Q: The target is a sulfurtransferase TusA family protein from the Terrabacteria group.

Target sequence: MTGMTGSPPRILDLRGVGCPLNYVKCRVALDRAAPGERIEMWLDHGEPEENVPRSCEEDGIPVLLVEDSAQGYVRVVVERSEGS

Starting binder: SRAIDILRMLIDQIANGDSLSDDELEERVEAFVLFFLLRRRKARSREDREKLSRIRERGVSVFRRLADRRPRIDFERYIAMLEEN

The predicted pose of the binder on its target:
Amino acid sequence: MTGMTGSPPRILDLRGVGCPLNYVKCRVALDRAAPGERIEMWLDHGEPEENVPRSCEEDGIPVLLVEDSAQGYVRVVVERSEGS
Amino acid sequence: SRAIDILRMLIDQIANGDSLSDDELEERVEAFVLFFLLRRRKARSREDREKLSRIRERGVSVFRRLADRRPRIDFERYIAMLEEN
């Protein structure tokens, strides 16, 4: 656990997946998640780490964490909202 | 909006995806259709509904052109999904 409270998030490995397919995969996963469920994405540095969290924020998706990992990818945790 | 831009980018990748395998192309086709349907369900403004309608038309047009070139992908199924009310 990297400082998150609540249940552990489900992992969505998006390394090697470029924009915009990476964000669309995030949205499909969130649509299938239960309200309040969290998804942890693993994103490449650069365009994915910039664009995916921004797209989440613009769509009203809570972004709970954006953090570099020791393995060289970016961890982004998002939450399925009640109104999704 | 950002969602409209994302749909446009994805349909452009599909339209220009000659170097993609059938699996890679179909992954994007399915993603486009699912995201389109999600955004259509959520659209509230007349402006957004009109933009989504134009994107649907573009999607159907692109899928029809690709159907002959990629016969292993069932584009008629995806077209039917886009046209479902």

A: All structures and binding effects here are computed predictions, not laboratory measurements.

Q: In the first trial, R28F replaces an arginine in the binder's second helix that rests against target Leu21. Should it be avoided?

A: Yes, predicted binding drops sharply. The model finds no reliable placement for the binder, so there are no contacts to explain the loss.

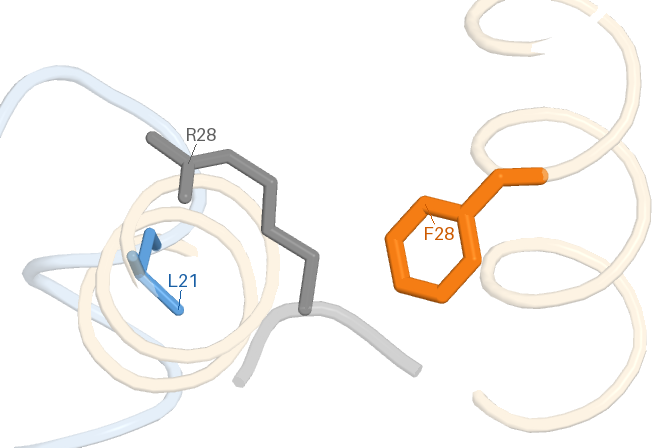
R28F near target Leu21, with the variant laid onto the earlier pose, the old side chain gray, the new one orange and the target blue. Dashes in these pictures mark polar contacts in a single prediction; the text counts only contacts that most of the models share.

Q: Would you expect R28Y, at the same spot beside target Leu21, to loosen the binder's hold?

A: No, the predicted hold is about unchanged, and the start remains the working design. Tyrosine keeps the Leu21 contact, so a ring can fit. Its hydroxyl may suit a partly exposed position better than phenylalanine does.

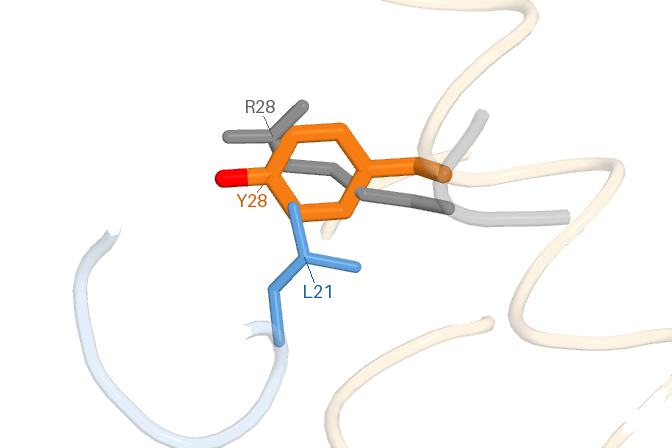
R28Y beside target Leu21.

Q: The binder's Leu10, in the first helix, touches target Val24, and its Phe35, in the second, touches Val24 and Arg27. If L10F and F35L were made, would binding suffer?

A: Yes, badly, in the prediction. Again no dependable pose emerges. Exchanging side-chain sizes may upset the fit around Val24, but neither substitution can be singled out.

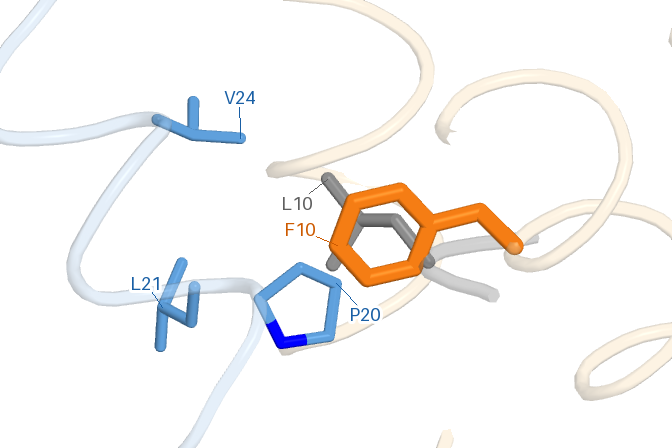
L10F with target Pro20, Leu21 and Val24.

Q: In the first helix, Met9 lies against target Pro20, while Ala15 has no lasting target contact. After M9Q and A15R, does binding go down?

A: No, predicted binding goes up, and both enter the working design. Gln9 still lies against Pro20, and Arg15 makes no stable contact, so the contacts leave the gain unexplained.

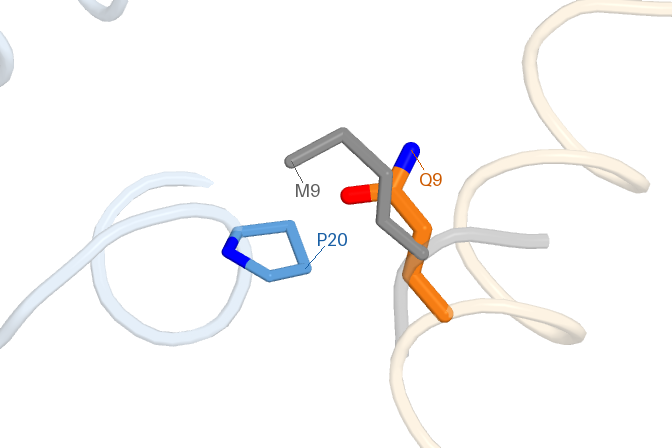
M9Q beside target Pro20.

Q: In the second helix, Leu38 touches target Arg27 and Asp31, and Lys42 hydrogen-bonds to the backbone of target Ser84. Should I expect L38I with K42E to boost binding?

A: Yes, a boost is predicted, and both are kept. Ile38 retains those contacts and adds target Val28, while Glu42 forms a salt bridge with target Arg27. Fuller packing and complementary charge could each contribute.

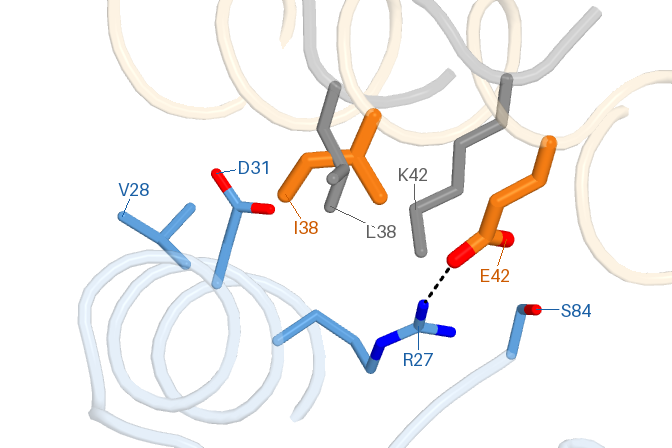
L38I and K42E with target Arg27, Val28, Asp31 and Ser84.

Q: The binder's Arg39 pairs with target Asp59 but sits near the like-charged target Arg27, the partner of Glu42. Should R39Y with E42R be avoided?

A: Not necessarily; the pair is predicted to be neutral, and is not kept. Tyr39 makes no steady contact, Arg42 faces the positive Arg27, and binder Ile38 loses touch with that residue. Binder Arg2 picks up Asp59, which may compensate.

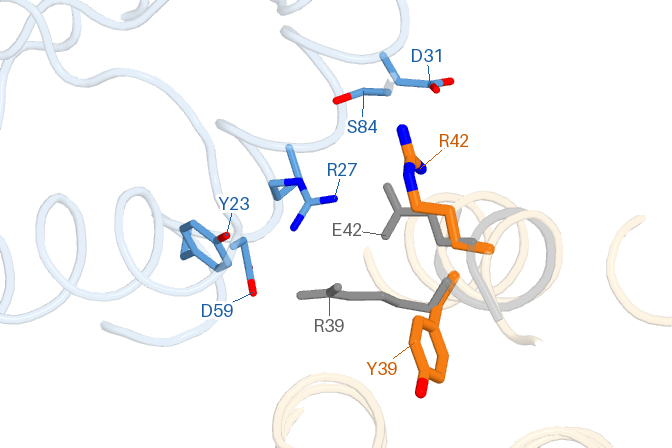
E42R and R39Y with target Tyr23, Arg27, Asp31, Asp59 and Ser84.

Q: The binder's Glu27, in the second helix, lies against target Leu21 and Lys25 and forms a salt bridge with the lysine. Would you expect E27S to loosen the hold?

A: Yes, the modelled hold loosens. Serine only grazes those residues, and being short and uncharged it cannot supply the salt bridge, the likely cost.

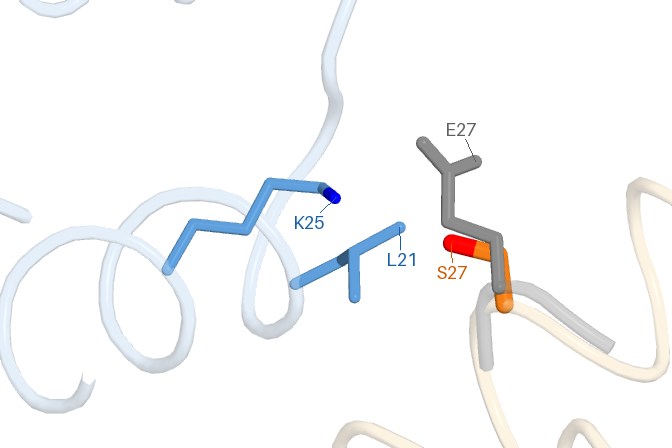
E27S with target Leu21 and Lys25.

Q: The binder's Arg2, in the opening loop, currently pairs with target Glu58. If R2K were made along with E27W, replacing the partner of target Lys25, would binding suffer?

A: Yes, predicted binding suffers greatly. Lys2 touches and hydrogen-bonds to target Ser55, close to the positive Arg54. Trp27 covers target Leu21 and Lys25 but carries no charge. Two salt bridges vanish, and either loss could matter.

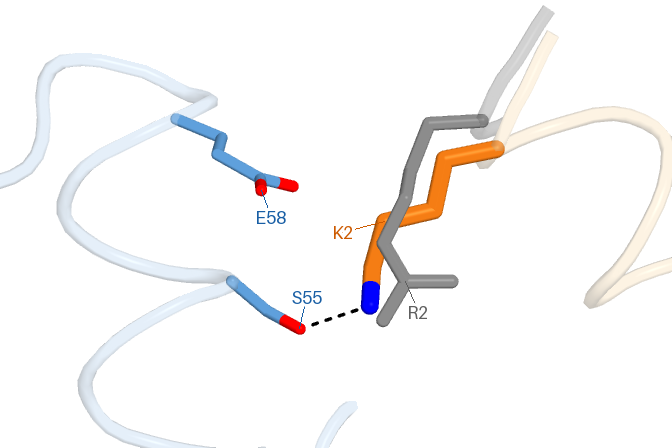
R2K with target Ser55 and Glu58.

Q: In the second helix, Arg39 pairs with target Asp59, and Arg41 with target Asp31. After R39K and R41H, does binding fall?

A: No, it stays level in the model, and the working design stands. Lys39 preserves its salt bridge, while His41 has no steady partner, suggesting the Asp31 bridge is dispensable. Binder Ala31 also takes over from Leu10 against target Val24.

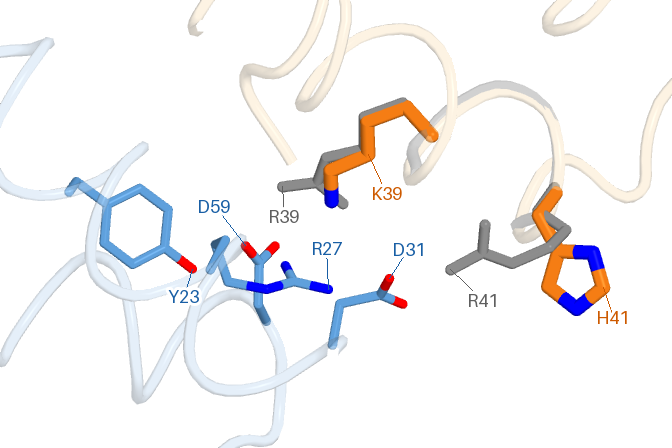
R39K and R41H with target Tyr23, Arg27, Asp31 and Asp59.

Q: The binder's Leu34, midway along the second helix, rests on target Val28. Should I expect a boost from L34D with R41L, which replaces the partner of target Asp31?

A: No, expect a decline in computed binding. Asp34 gains a salt bridge with target Arg32 but leaves Val28, and Leu41 finds no partner. Since histidine was tolerated at 41, the lost Val28 packing is the likelier cause, though it isn't isolated.

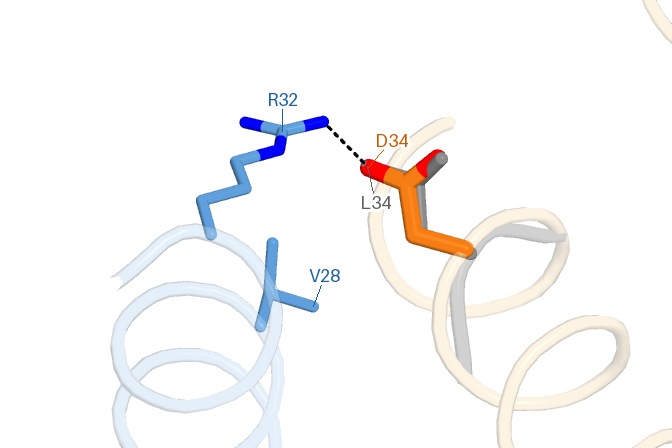
L34D with target Val28 and Arg32.

Q: Asn85, at the binder's tail, has no stable target contact. Should N85Q be avoided?

A: Not necessarily; it is predicted to be neutral and is left out. Glutamine makes no stable contact either, as fits a position away from the interface.

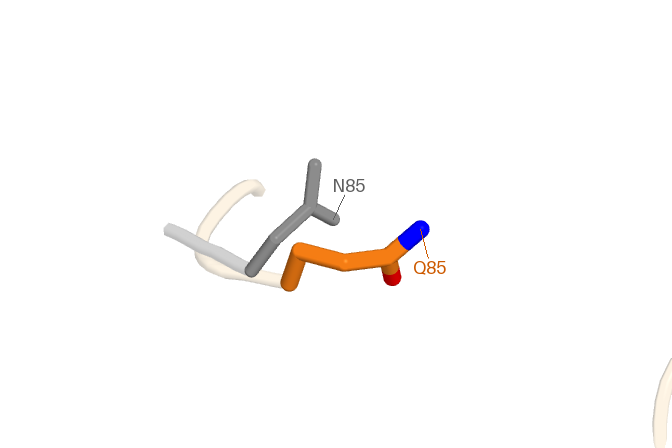
N85Q, with no target residue close enough to draw.

Q: The binder's Ala31, in the second helix, just brushes target Leu21 and Val24, and its Arg39 pairs with target Asp59. Would you expect A31V with R39Y to loosen the hold?

A: Yes, the predicted hold loosens greatly. Val31 presses on Val24, and Tyr39 has no steady partner. Binder Glu27 loses target Leu21, binder Ile38 loses target Arg27, and binder Arg2 engages target Ser55 and Asp59. R39Y appeared in a neutral pair earlier, so the bulkier valine may be wedging the helix away.

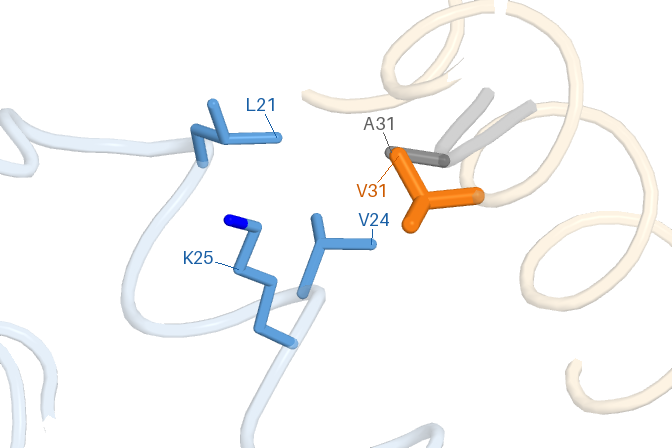
A31V with target Leu21, Val24 and Lys25.

Q: The binder's Phe35 lies on target Val24 and Arg27, and its Glu42 pairs with that arginine. If F35I and E42F were made, would binding suffer?

A: Yes, a large loss is predicted. Ile35 keeps both contacts, but Phe42 makes none that last. The binder's Leu10, Glu27 and Arg28 lose packing on target Val24, Lys25 and Leu21, respectively, despite new contacts from its Arg2 and Ala31. Replacing Glu42 was tolerated before, so the branched isoleucine may be disturbing the fit.

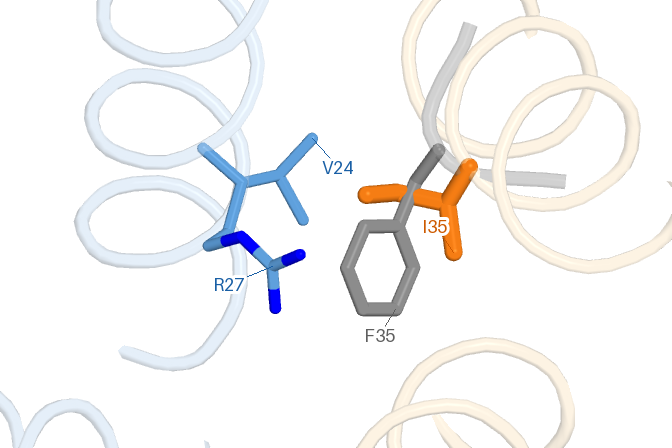
F35I with target Val24 and Arg27.

Q: After L34E and F35L, which change the residues covering target Val28, Val24 and Arg27, does binding go down?

A: No, predicted binding stays level, and neither is adopted. Leu35 keeps Val24 and Arg27. Glu34 pairs with target Arg32 while still touching Val28, probably because it is longer than aspartate. The binder's opening residues trade target Glu58 for Ser55 and Asp59, and its Leu10 and Glu27 lose some packing.

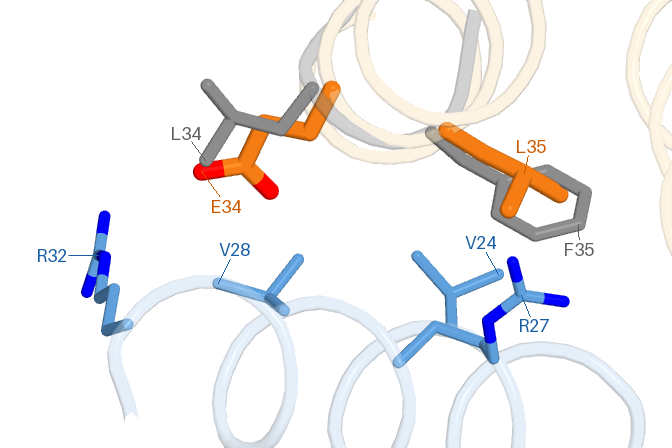
F35L and L34E with target Val24, Arg27, Val28 and Arg32.

Q: Should I expect E27D to boost binding, given that binder Glu27 touches target Leu21 and pairs with Lys25?

A: No, expect no real change in the prediction, so glutamate stays. Aspartate loses the packing but keeps the salt bridge. Set beside serine, this suggests the negative charge matters most here.

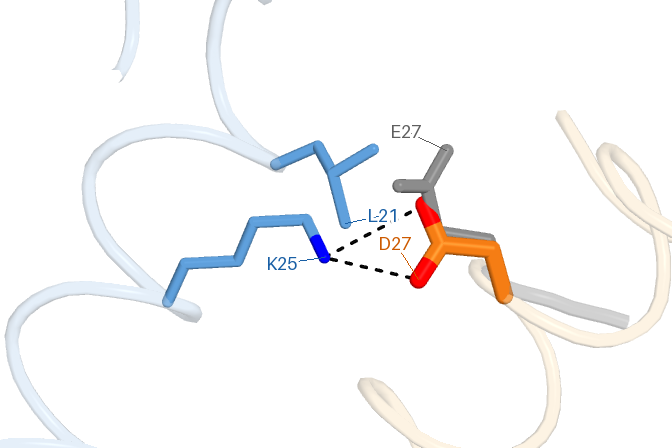
E27D with target Leu21 and Lys25.

Q: Should A31G, replacing the alanine that skims target Leu21 and Val24, be avoided?

A: No, it boosts predicted binding and joins the working design. Gly31 only grazes Val24. Glycine usually costs helix stability, but losing the methyl group may let this helix settle closer, consistent with the decline in the valine-containing pair.

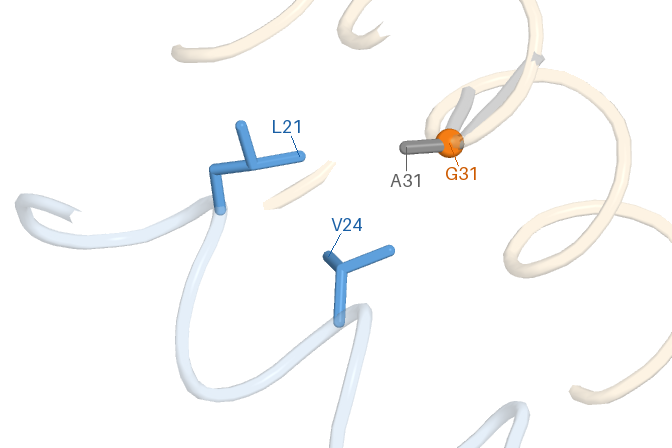
A31G with target Leu21 and Val24.

Q: Now binder Leu10 touches target Pro20, and binder Phe35 spans target Tyr23, Val24 and Arg27. Would you expect L10I with F35L to loosen the hold?

A: Yes, it loosens in the model. Ile10 keeps Pro20 and adds target Leu21, while Leu35 misses Tyr23. Leu35 was tolerated alongside Glu34, so the cause may be isoleucine's shape, or a greater need for the ring now that Gly31 is present.

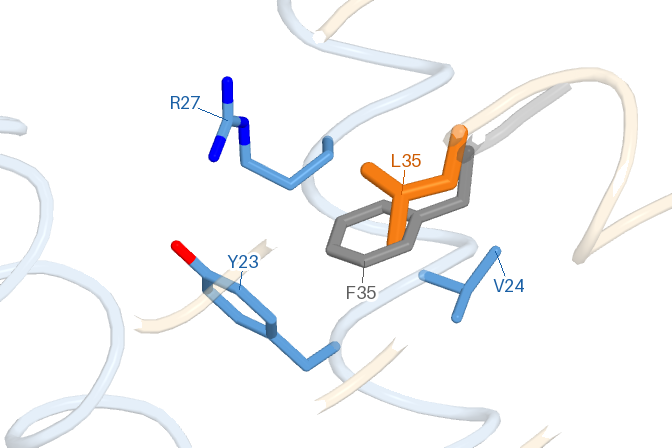
F35L with target Tyr23, Val24 and Arg27.

Q: Binder Gln9 rests on target Pro20, and binder Arg39 pairs with target Asp59. If Q9M and R39D were made, would binding suffer?

A: No, it is predicted to hold steady, and the working design is retained. Met9 keeps Pro20, while Asp39 has no lasting contact. Binder Ile38 loses target Arg27, but binder Arg2 again takes up Asp59, perhaps covering for Arg39.

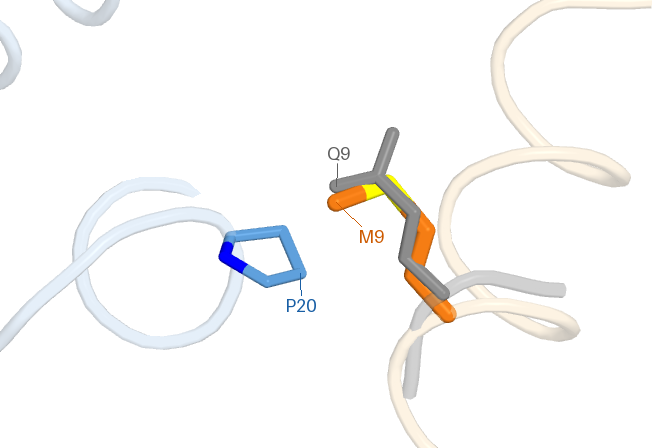
Q9M beside target Pro20.

Q: After R39K alone, changing the arginine between target Arg27 and Asp59, does binding fall?

A: No, computed binding stays level, and arginine remains. Lysine reproduces both the attraction to Asp59 and the repulsion from Arg27, so the balance is probably similar.

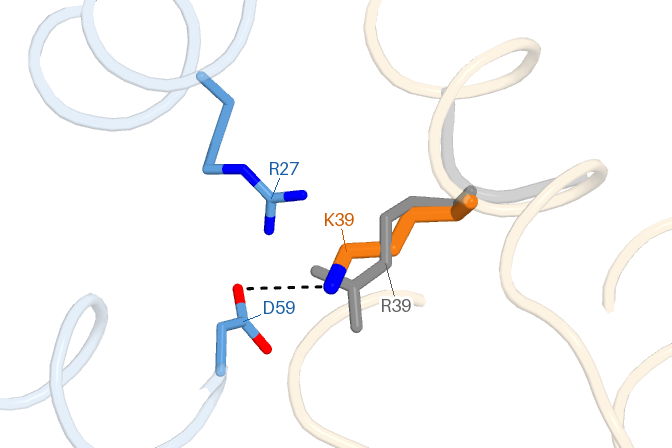
R39K with target Arg27 and Asp59.

Q: Which design is best overall?

A: The one carrying M9Q, A15R, L38I, K42E and A31G. It is predicted to bind far better than the start, with a confidently modelled interface.

Final binder: SRAIDILRQLIDQIRNGDSLSDDELEERVEGFVLFFLIRRREARSREDREKLSRIRERGVSVFRRLADRRPRIDFERYIAMLEEN

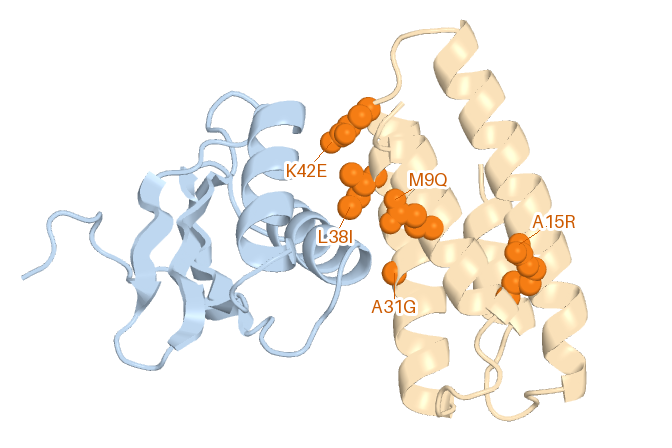
The final complex, with the target pale blue, the binder pale orange and side chains that differ from the start as orange spheres.

Q: What does this target want from a binder?

A: The predictions favor two helices covering the largely nonpolar patch of target Pro20, Leu21, Tyr23, Val24 and Val28. The binder's Ile6, Gln9 and Leu10 gather around Pro20, and its Phe35 and Ile38 span the stretch from Tyr23 to Asp31. Binder position 34 seems to need enough length to reach Val28, position 28 accepts arginine or tyrosine, and position 31 does best as glycine.

Around that patch, they favor an acid at binder position 27 for target Lys25. Glu42, facing target Arg27, belongs to an improving pair, though it and the bridges from binder Arg39 and Arg41 appear replaceable.

They disfavor phenylalanine at binder position 28 and loss of the charge at 27. Valine at 31, isoleucine at 35, aspartate at 34 and replacements for Leu10 also warrant caution, though each fared poorly only alongside another substitution.